Side-chain swaps in a minibinder against a lipoyl-binding domain

The target was a lipoyl-binding domain-containing protein from Planctomycetaceae, possibly a single domain of it: MATPILVPPVNSSPQPLKVSLWLTHAGESVATGDRVVELLIPGVTFDVEAPCAGTIISCECQPGMEVTTGMILGWIEPLDSETVSDWNTED

The starting design was a 66-residue minibinder: SEEEEEYLREIARMGVEMQFEQGMSSEEIRENIPNQIRAARAAGYSEYSDVLREIYEEAIEEVENQ

The two are predicted to dock like this:
Amino acid sequence: MATPILVPPVNSSPQPLKVSLWLTHAGESVATGDRVVELLIPGVTFDVEAPCAGTIISCECQPGMEVTTGMILGWIEPLDSETVSDWNTED
Amino acid sequence: SEEEEEYLREIARMGVEMQFEQGMSSEEIRENIPNQIRAARAAGYSEYSDVLREIYEEAIEEVENQ
């Protein structure tokens, strides 16, 4: 199943965020923690990170689009793993 | 399928919980439901559009009652 890329919580009041630009493209491979999209908060920017390793499926939010915390920005098809715990099994 | 529907329900609950934790009202969260449905359609879940509305409404009620 595809893994959603969610707008993370911000430390200020819930206000509309805007998509600045995608740092990745559909079909691109990413690893957990890779920066995938940059968002604008009034006065600052921050990068949203990939929640898992895999392939970017879609980048539906376009630059300038308003988004809010908890909203889906796009989707990742996880690598071979059927669960996210596979990459965490380091010990 | 039932598996996909359950997965979408889990995603909806996560998003709604984050929205409540950030101080959004139930009304503000409901206004975002069309955007969430649009995003799910991009991942190939377009046939779940009607079910997704119900899923998000249920998630809001669940968190509201907790």

The site combined nonpolar strand residues of the target, including P4, L6, M71, I72 and W75, with its N-terminus and the loops around V10, E60 and T69. Binder helix 1 ran from target M1 toward V10 and T69, while helix 2 lay across target M71, I72 and W75. All structures and outcomes were computed rather than measured, with changes in binding inferred from each variant's predicted interface. Every swap was made in the binder, and each mutant was compared with the working design, the best sequence up to that point.

1. Y7K/Q22H was strongly disfavored by the calculation. In helix 1, Y7 had rested against target M1 and A2 and hydrogen-bonded to the A2 backbone, while Q22 had bonded to the backbone of target V10. The mutant could not be placed reliably on the target, so neither swap could be singled out.

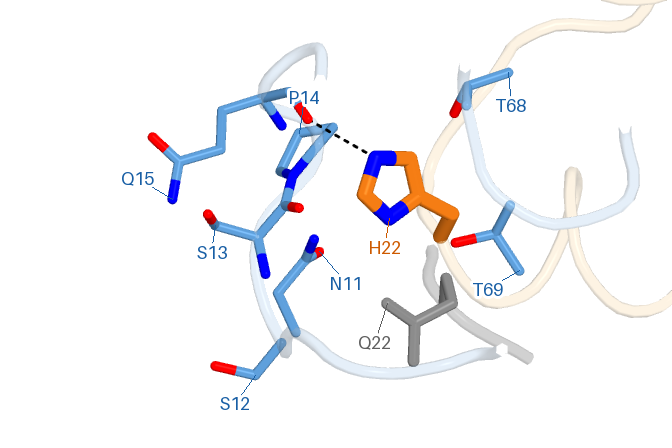
Q22H near target S13, Q15 and T69, with the old side chain in gray, the new one in orange and target residues in blue. The close-ups each come from a single predicted structure, whose polar contacts are dashed; a bond that most other predictions lack is treated as absent in the text.

2. M18I/A39H had a large negative predicted effect. M18 in helix 1 had touched target T69 and G70. A39 in helix 2 had sat against target I72, its backbone bonded to target W75. Branching at 18 or bulk at 39 may have spoiled this close approach, but the modelled complex was too uncertain to tell.

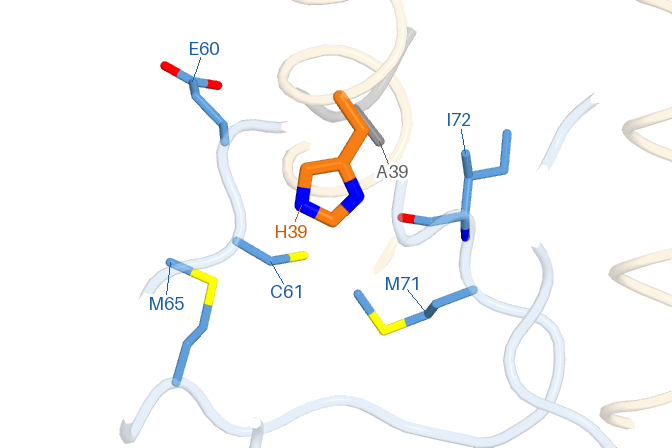
A39H beside target E60, M65, M71 and I72.

3. Y7E was disfavored, and the starting sequence remained the working design. No dependable binding arrangement emerged. A flexible, charged side chain was probably a poor substitute for a ring lying against target M1 and A2, a reading also consistent with the lysine in mutant 1.

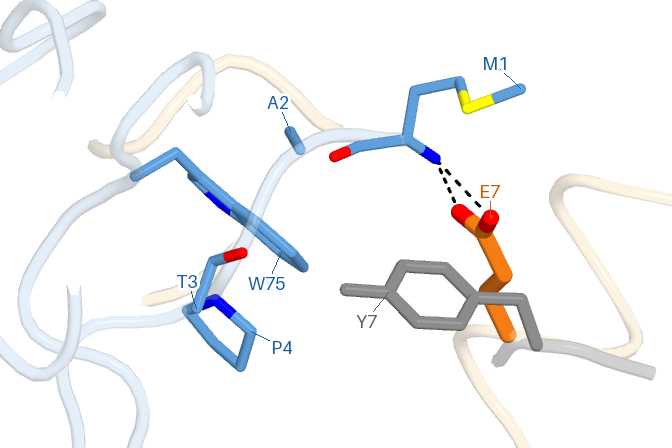
Y7E near target M1, A2, P4 and W75.

4. Y7H/N35F was favored by the calculation and became the working design. H7 preserved a ring against target M1 and the hydrogen bond to the A2 backbone. In helix 2, N35 had touched only target M71, whereas F35 also reached M65 and I72. Phenylalanine plausibly covered this nonpolar patch better than a small polar amide.

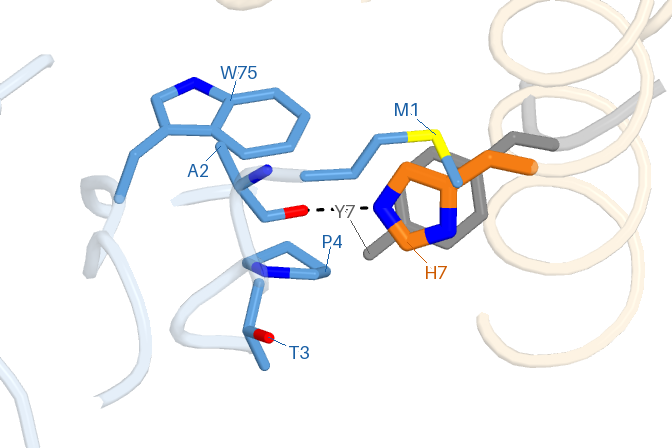
Y7H beside target M1, A2, T3 and P4.

5. For F35N, the predicted effect was negative. The restored asparagine kept target M71 but lost M65 and I72, and binder N32 lost its hydrogen bond to target T68. Because H7 stayed in place, this reversal isolated position 35 and showed that the phenylalanine contributed to the predicted binding.

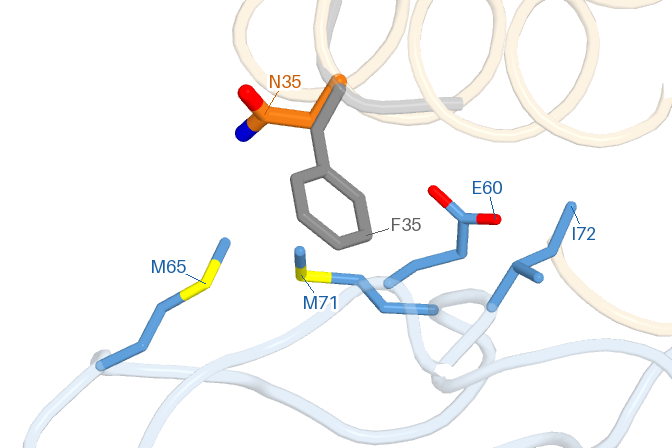
F35N among target E60, M65, M71 and I72.

6. The calculation strongly disfavored A39S/A43R. Both alanines lay on helix 2, A39 against target E60 and I72 and A43 against target W75. The mutant's position was too uncertain for contacts to be read. Added polarity or bulk may have been unwelcome where the helix ran so close to the target.

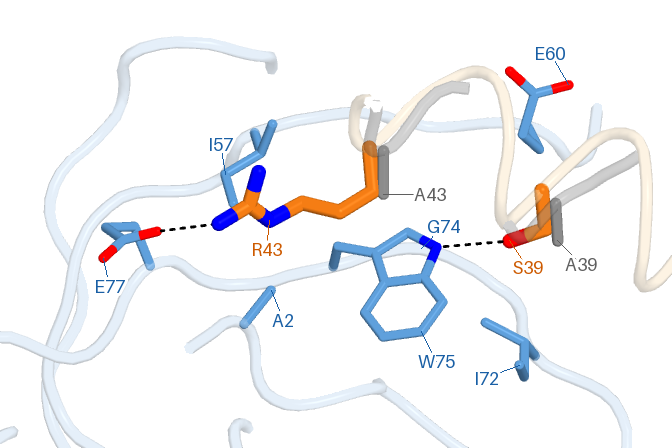
A39S and A43R near target E60, I72 and W75.

7. E3D/F35M had a negative predicted effect. Either acid at position 3 only grazed target M1. M35 retained target M65 and M71 but lost I72, and binder N32 lost its contacts with target T68 and M71. Trading a flat ring for a flexible chain was the likelier cause, although the swaps were not separated.

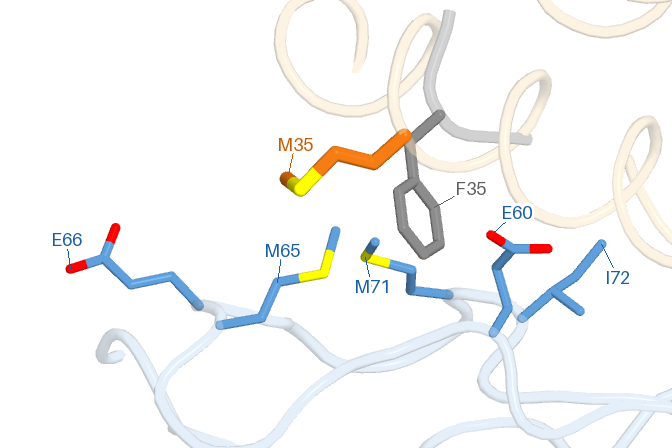
F35M beside target M65, M71 and I72.

8. Q22A/A42S was about neutral in the calculation and was not kept. A22 gave up the glutamine's hydrogen bonds to target T69 and the V10 backbone. In helix 2, where A42 had made little contact, S42 bonded to target E60. A gain may have offset a loss, or neither swap may have mattered much.

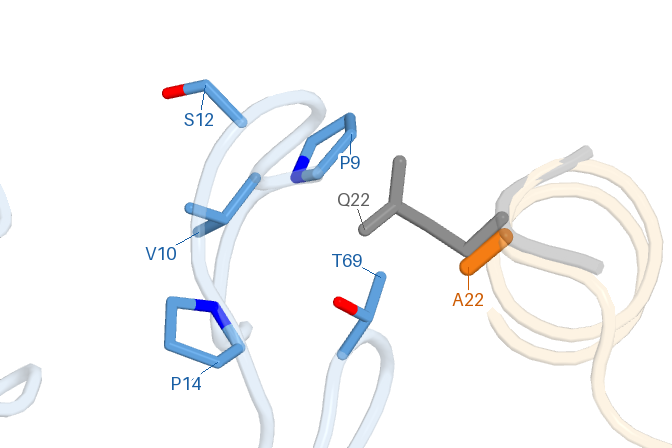
Q22A near target P9, V10, P14 and T69.

9. A43F was disfavored. The phenylalanine kept the contact with target W75 and added A2 and I57, but hydrogen bonds disappeared between binder N32 and target T68 and between binder Y45 and the target A2 backbone. The larger ring may have shifted the binder, gaining local contact at the expense of the fit elsewhere.

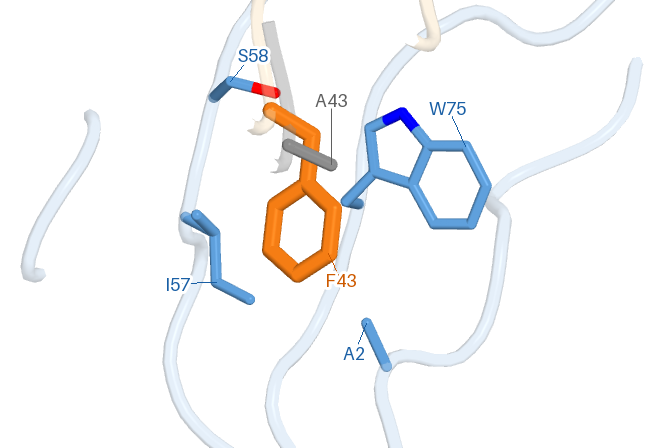
A43F among target A2, I57, S58 and W75.

10. Q19S had a large positive predicted effect and joined Y7H/N35F in the working design. This helix 1 serine kept the glutamine's hydrogen bond to the target T69 backbone and dropped its contact with G70, while binder M24 gained contact with target T68. A shorter side chain might make the same bond with less crowding, but the contacts did not explain the size of the gain.

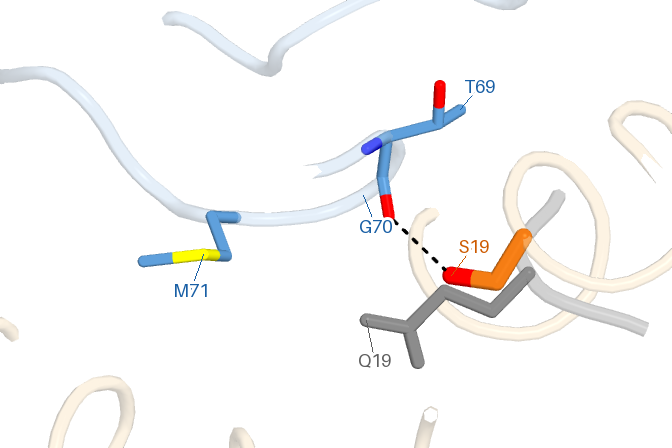
Q19S beside target T69, G70 and M71.

11. Q22H/N32Q was disfavored by the calculation. In the working design, Q22 hydrogen-bonded to target T69 and the backbones of V10 and S13. H22 stayed against target P9 and T69 but made none of those bonds. Q32 in helix 2 kept the asparagine's contacts and added a bond to the target T69 backbone, so the visible losses pointed to position 22.

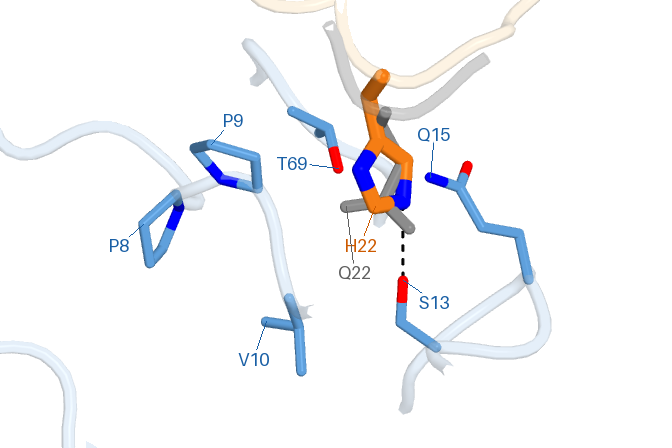
Q22H near target P9, V10, S13, Q15 and T69.

12. For Q22F/F35Y, the predicted effect was strongly negative. F22 touched target P9 and T69, but its nonpolar ring could not replace the glutamine's hydrogen bonds. Y35 still covered target M65, M71 and I72 and added bonds to the E60 and I72 backbones. An ill-suited ring at 22 was a plausible cause, though a cost from the tyrosine could not be excluded.

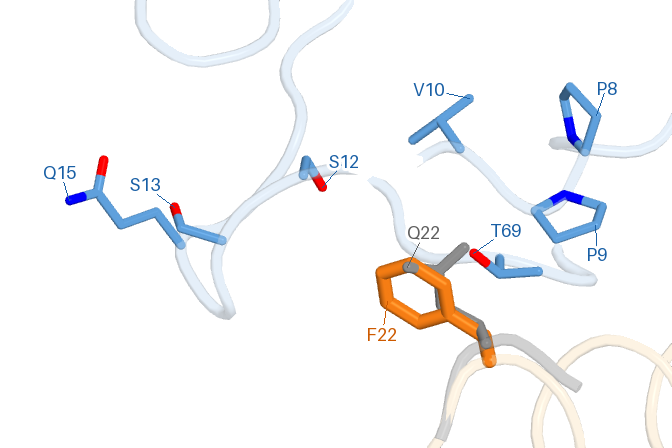
Q22F near target P9, V10, S13 and T69.

13. M24N/A43W was strongly disfavored. In the loop after helix 1, N24 lost the methionine's contact with target T69 and bonded to Q15. W43 touched target W75, as alanine had, but binder A39 lost target I72 and binder Q36 lost its bond to the target G70 backbone. As in mutant 9, bulk at 43 may have disturbed the wider fit, although N24 could have shared the blame.

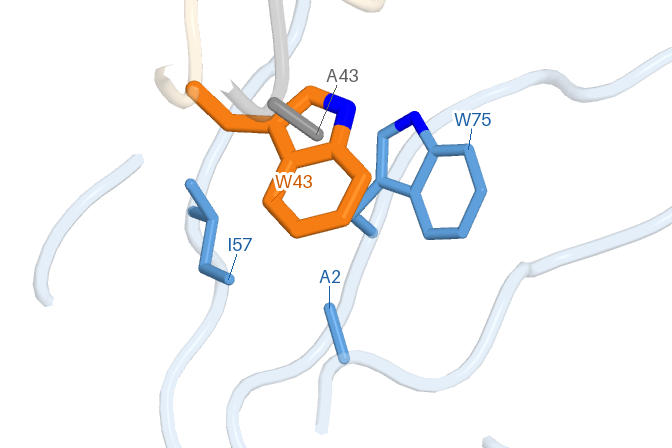
A43W beside target A2, I57 and W75.

14. F35A/A39T produced a large negative predicted effect. F35 had spanned target E60, M65, M71 and I72, whereas A35 scarcely reached M71. T39 kept the alanine's contacts. Uncovering the nonpolar patch was the simplest explanation and agreed with mutant 5, but the threonine was not tested alone.

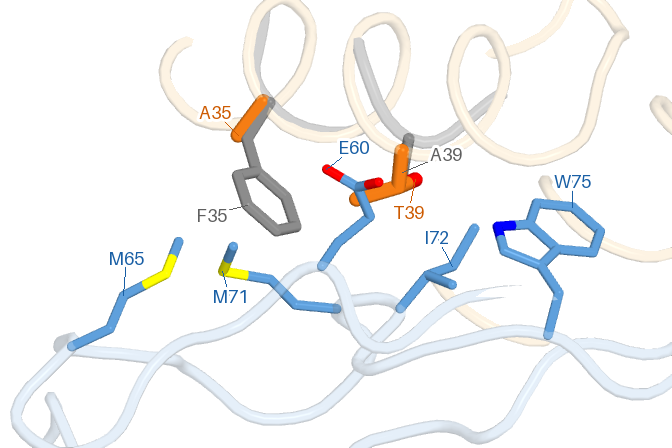
F35A and A39T among target E60, M65, M71, I72 and W75.

15. The calculation strongly disfavored F35R/A39L. R35 bonded to the target E66 backbone but kept only M71 of the phenylalanine's partners. L39 retained target E60 while losing I72 and the backbone hydrogen bond to W75. A charge over the nonpolar patch and excess bulk at 39 could both have contributed.

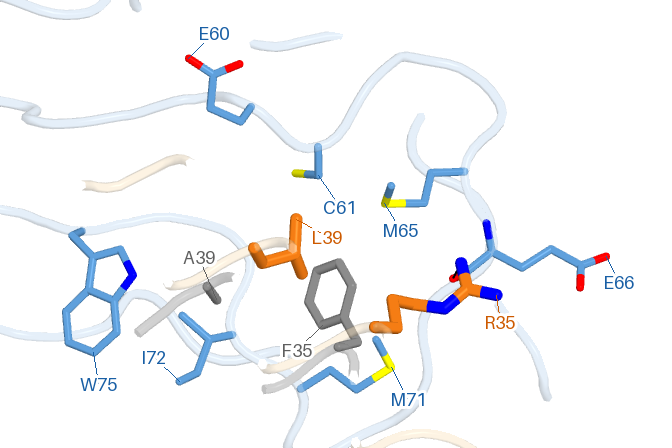
F35R and A39L near target E60, E66, M71, I72 and W75.

16. G15F had a negative predicted effect. This helix 1 glycine had made only marginal contact with target L6 and G70. F15 lay against target G70 and M71, while binder M18 exchanged target L6 for P8. The space over the glycine may have been too shallow to take a ring without displacing its neighbors.

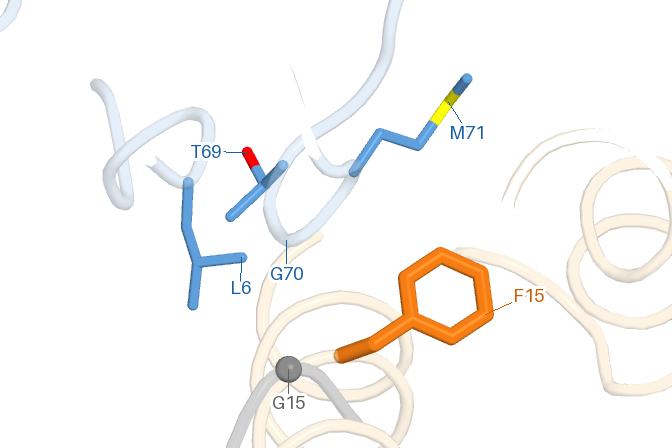
G15F beside target L6, T69, G70 and M71.

17. E3R/Q36N was favored by the calculation, and both swaps were kept. R3, like the glutamate, hardly reached target M1. N36 in helix 2 preserved the bonds to the target G70 and I72 backbones and lost contact with M71, while binder N32 gained a bond to the target T69 backbone. The shorter amide may have let the helix settle closer, but the charge reversal at 3 could also have helped.

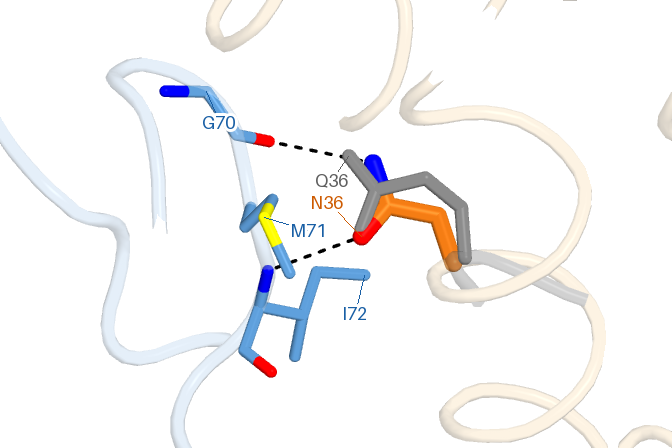
Q36N beside target G70, M71 and I72.

The best design overall carried E3R/Y7H/Q19S/N35F/Q36N, and the calculation strongly favored it over the start: SEREEEHLREIARMGVEMSFEQGMSSEEIRENIPFNIRAARAAGYSEYSDVLREIYEEAIEEVENQ

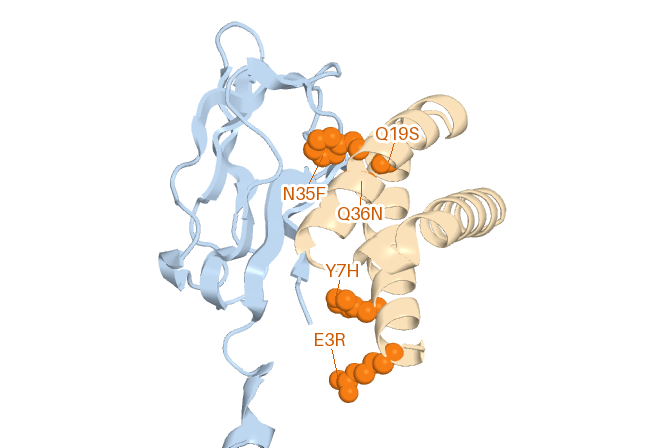
The final complex, with the target in pale blue, the binder in pale orange and the side chains that differ from the start as orange spheres.

Against this target, the predictions favored nonpolar cover over the strands combined with compact hydrogen-bonding side chains. The clearest evidence supported phenylalanine at binder position 35, over target M65 and M71, and serine at 19, bonded to the target T69 backbone. Binder N32 and N36 extended the hydrogen bonding along target T68 to I72, Q22 engaged the backbone of target V10 and S13, and H7 held a ring against the target's N-terminus, though these particular choices rested on paired swaps. Binder I11, M14, M18 and Y45 supplied further nonpolar contact across target P4, L6, P9 and W75.

The predictions also favored keeping binder G15, A39 and A43 small. They argued against glutamate at 7, a small or polar residue at 35 and large rings at 15 or 43, and, less directly, against rings at 22 and anything larger than alanine at 39. Extra contact at one position was no guarantee of better predicted binding when it came with losses elsewhere in the interface.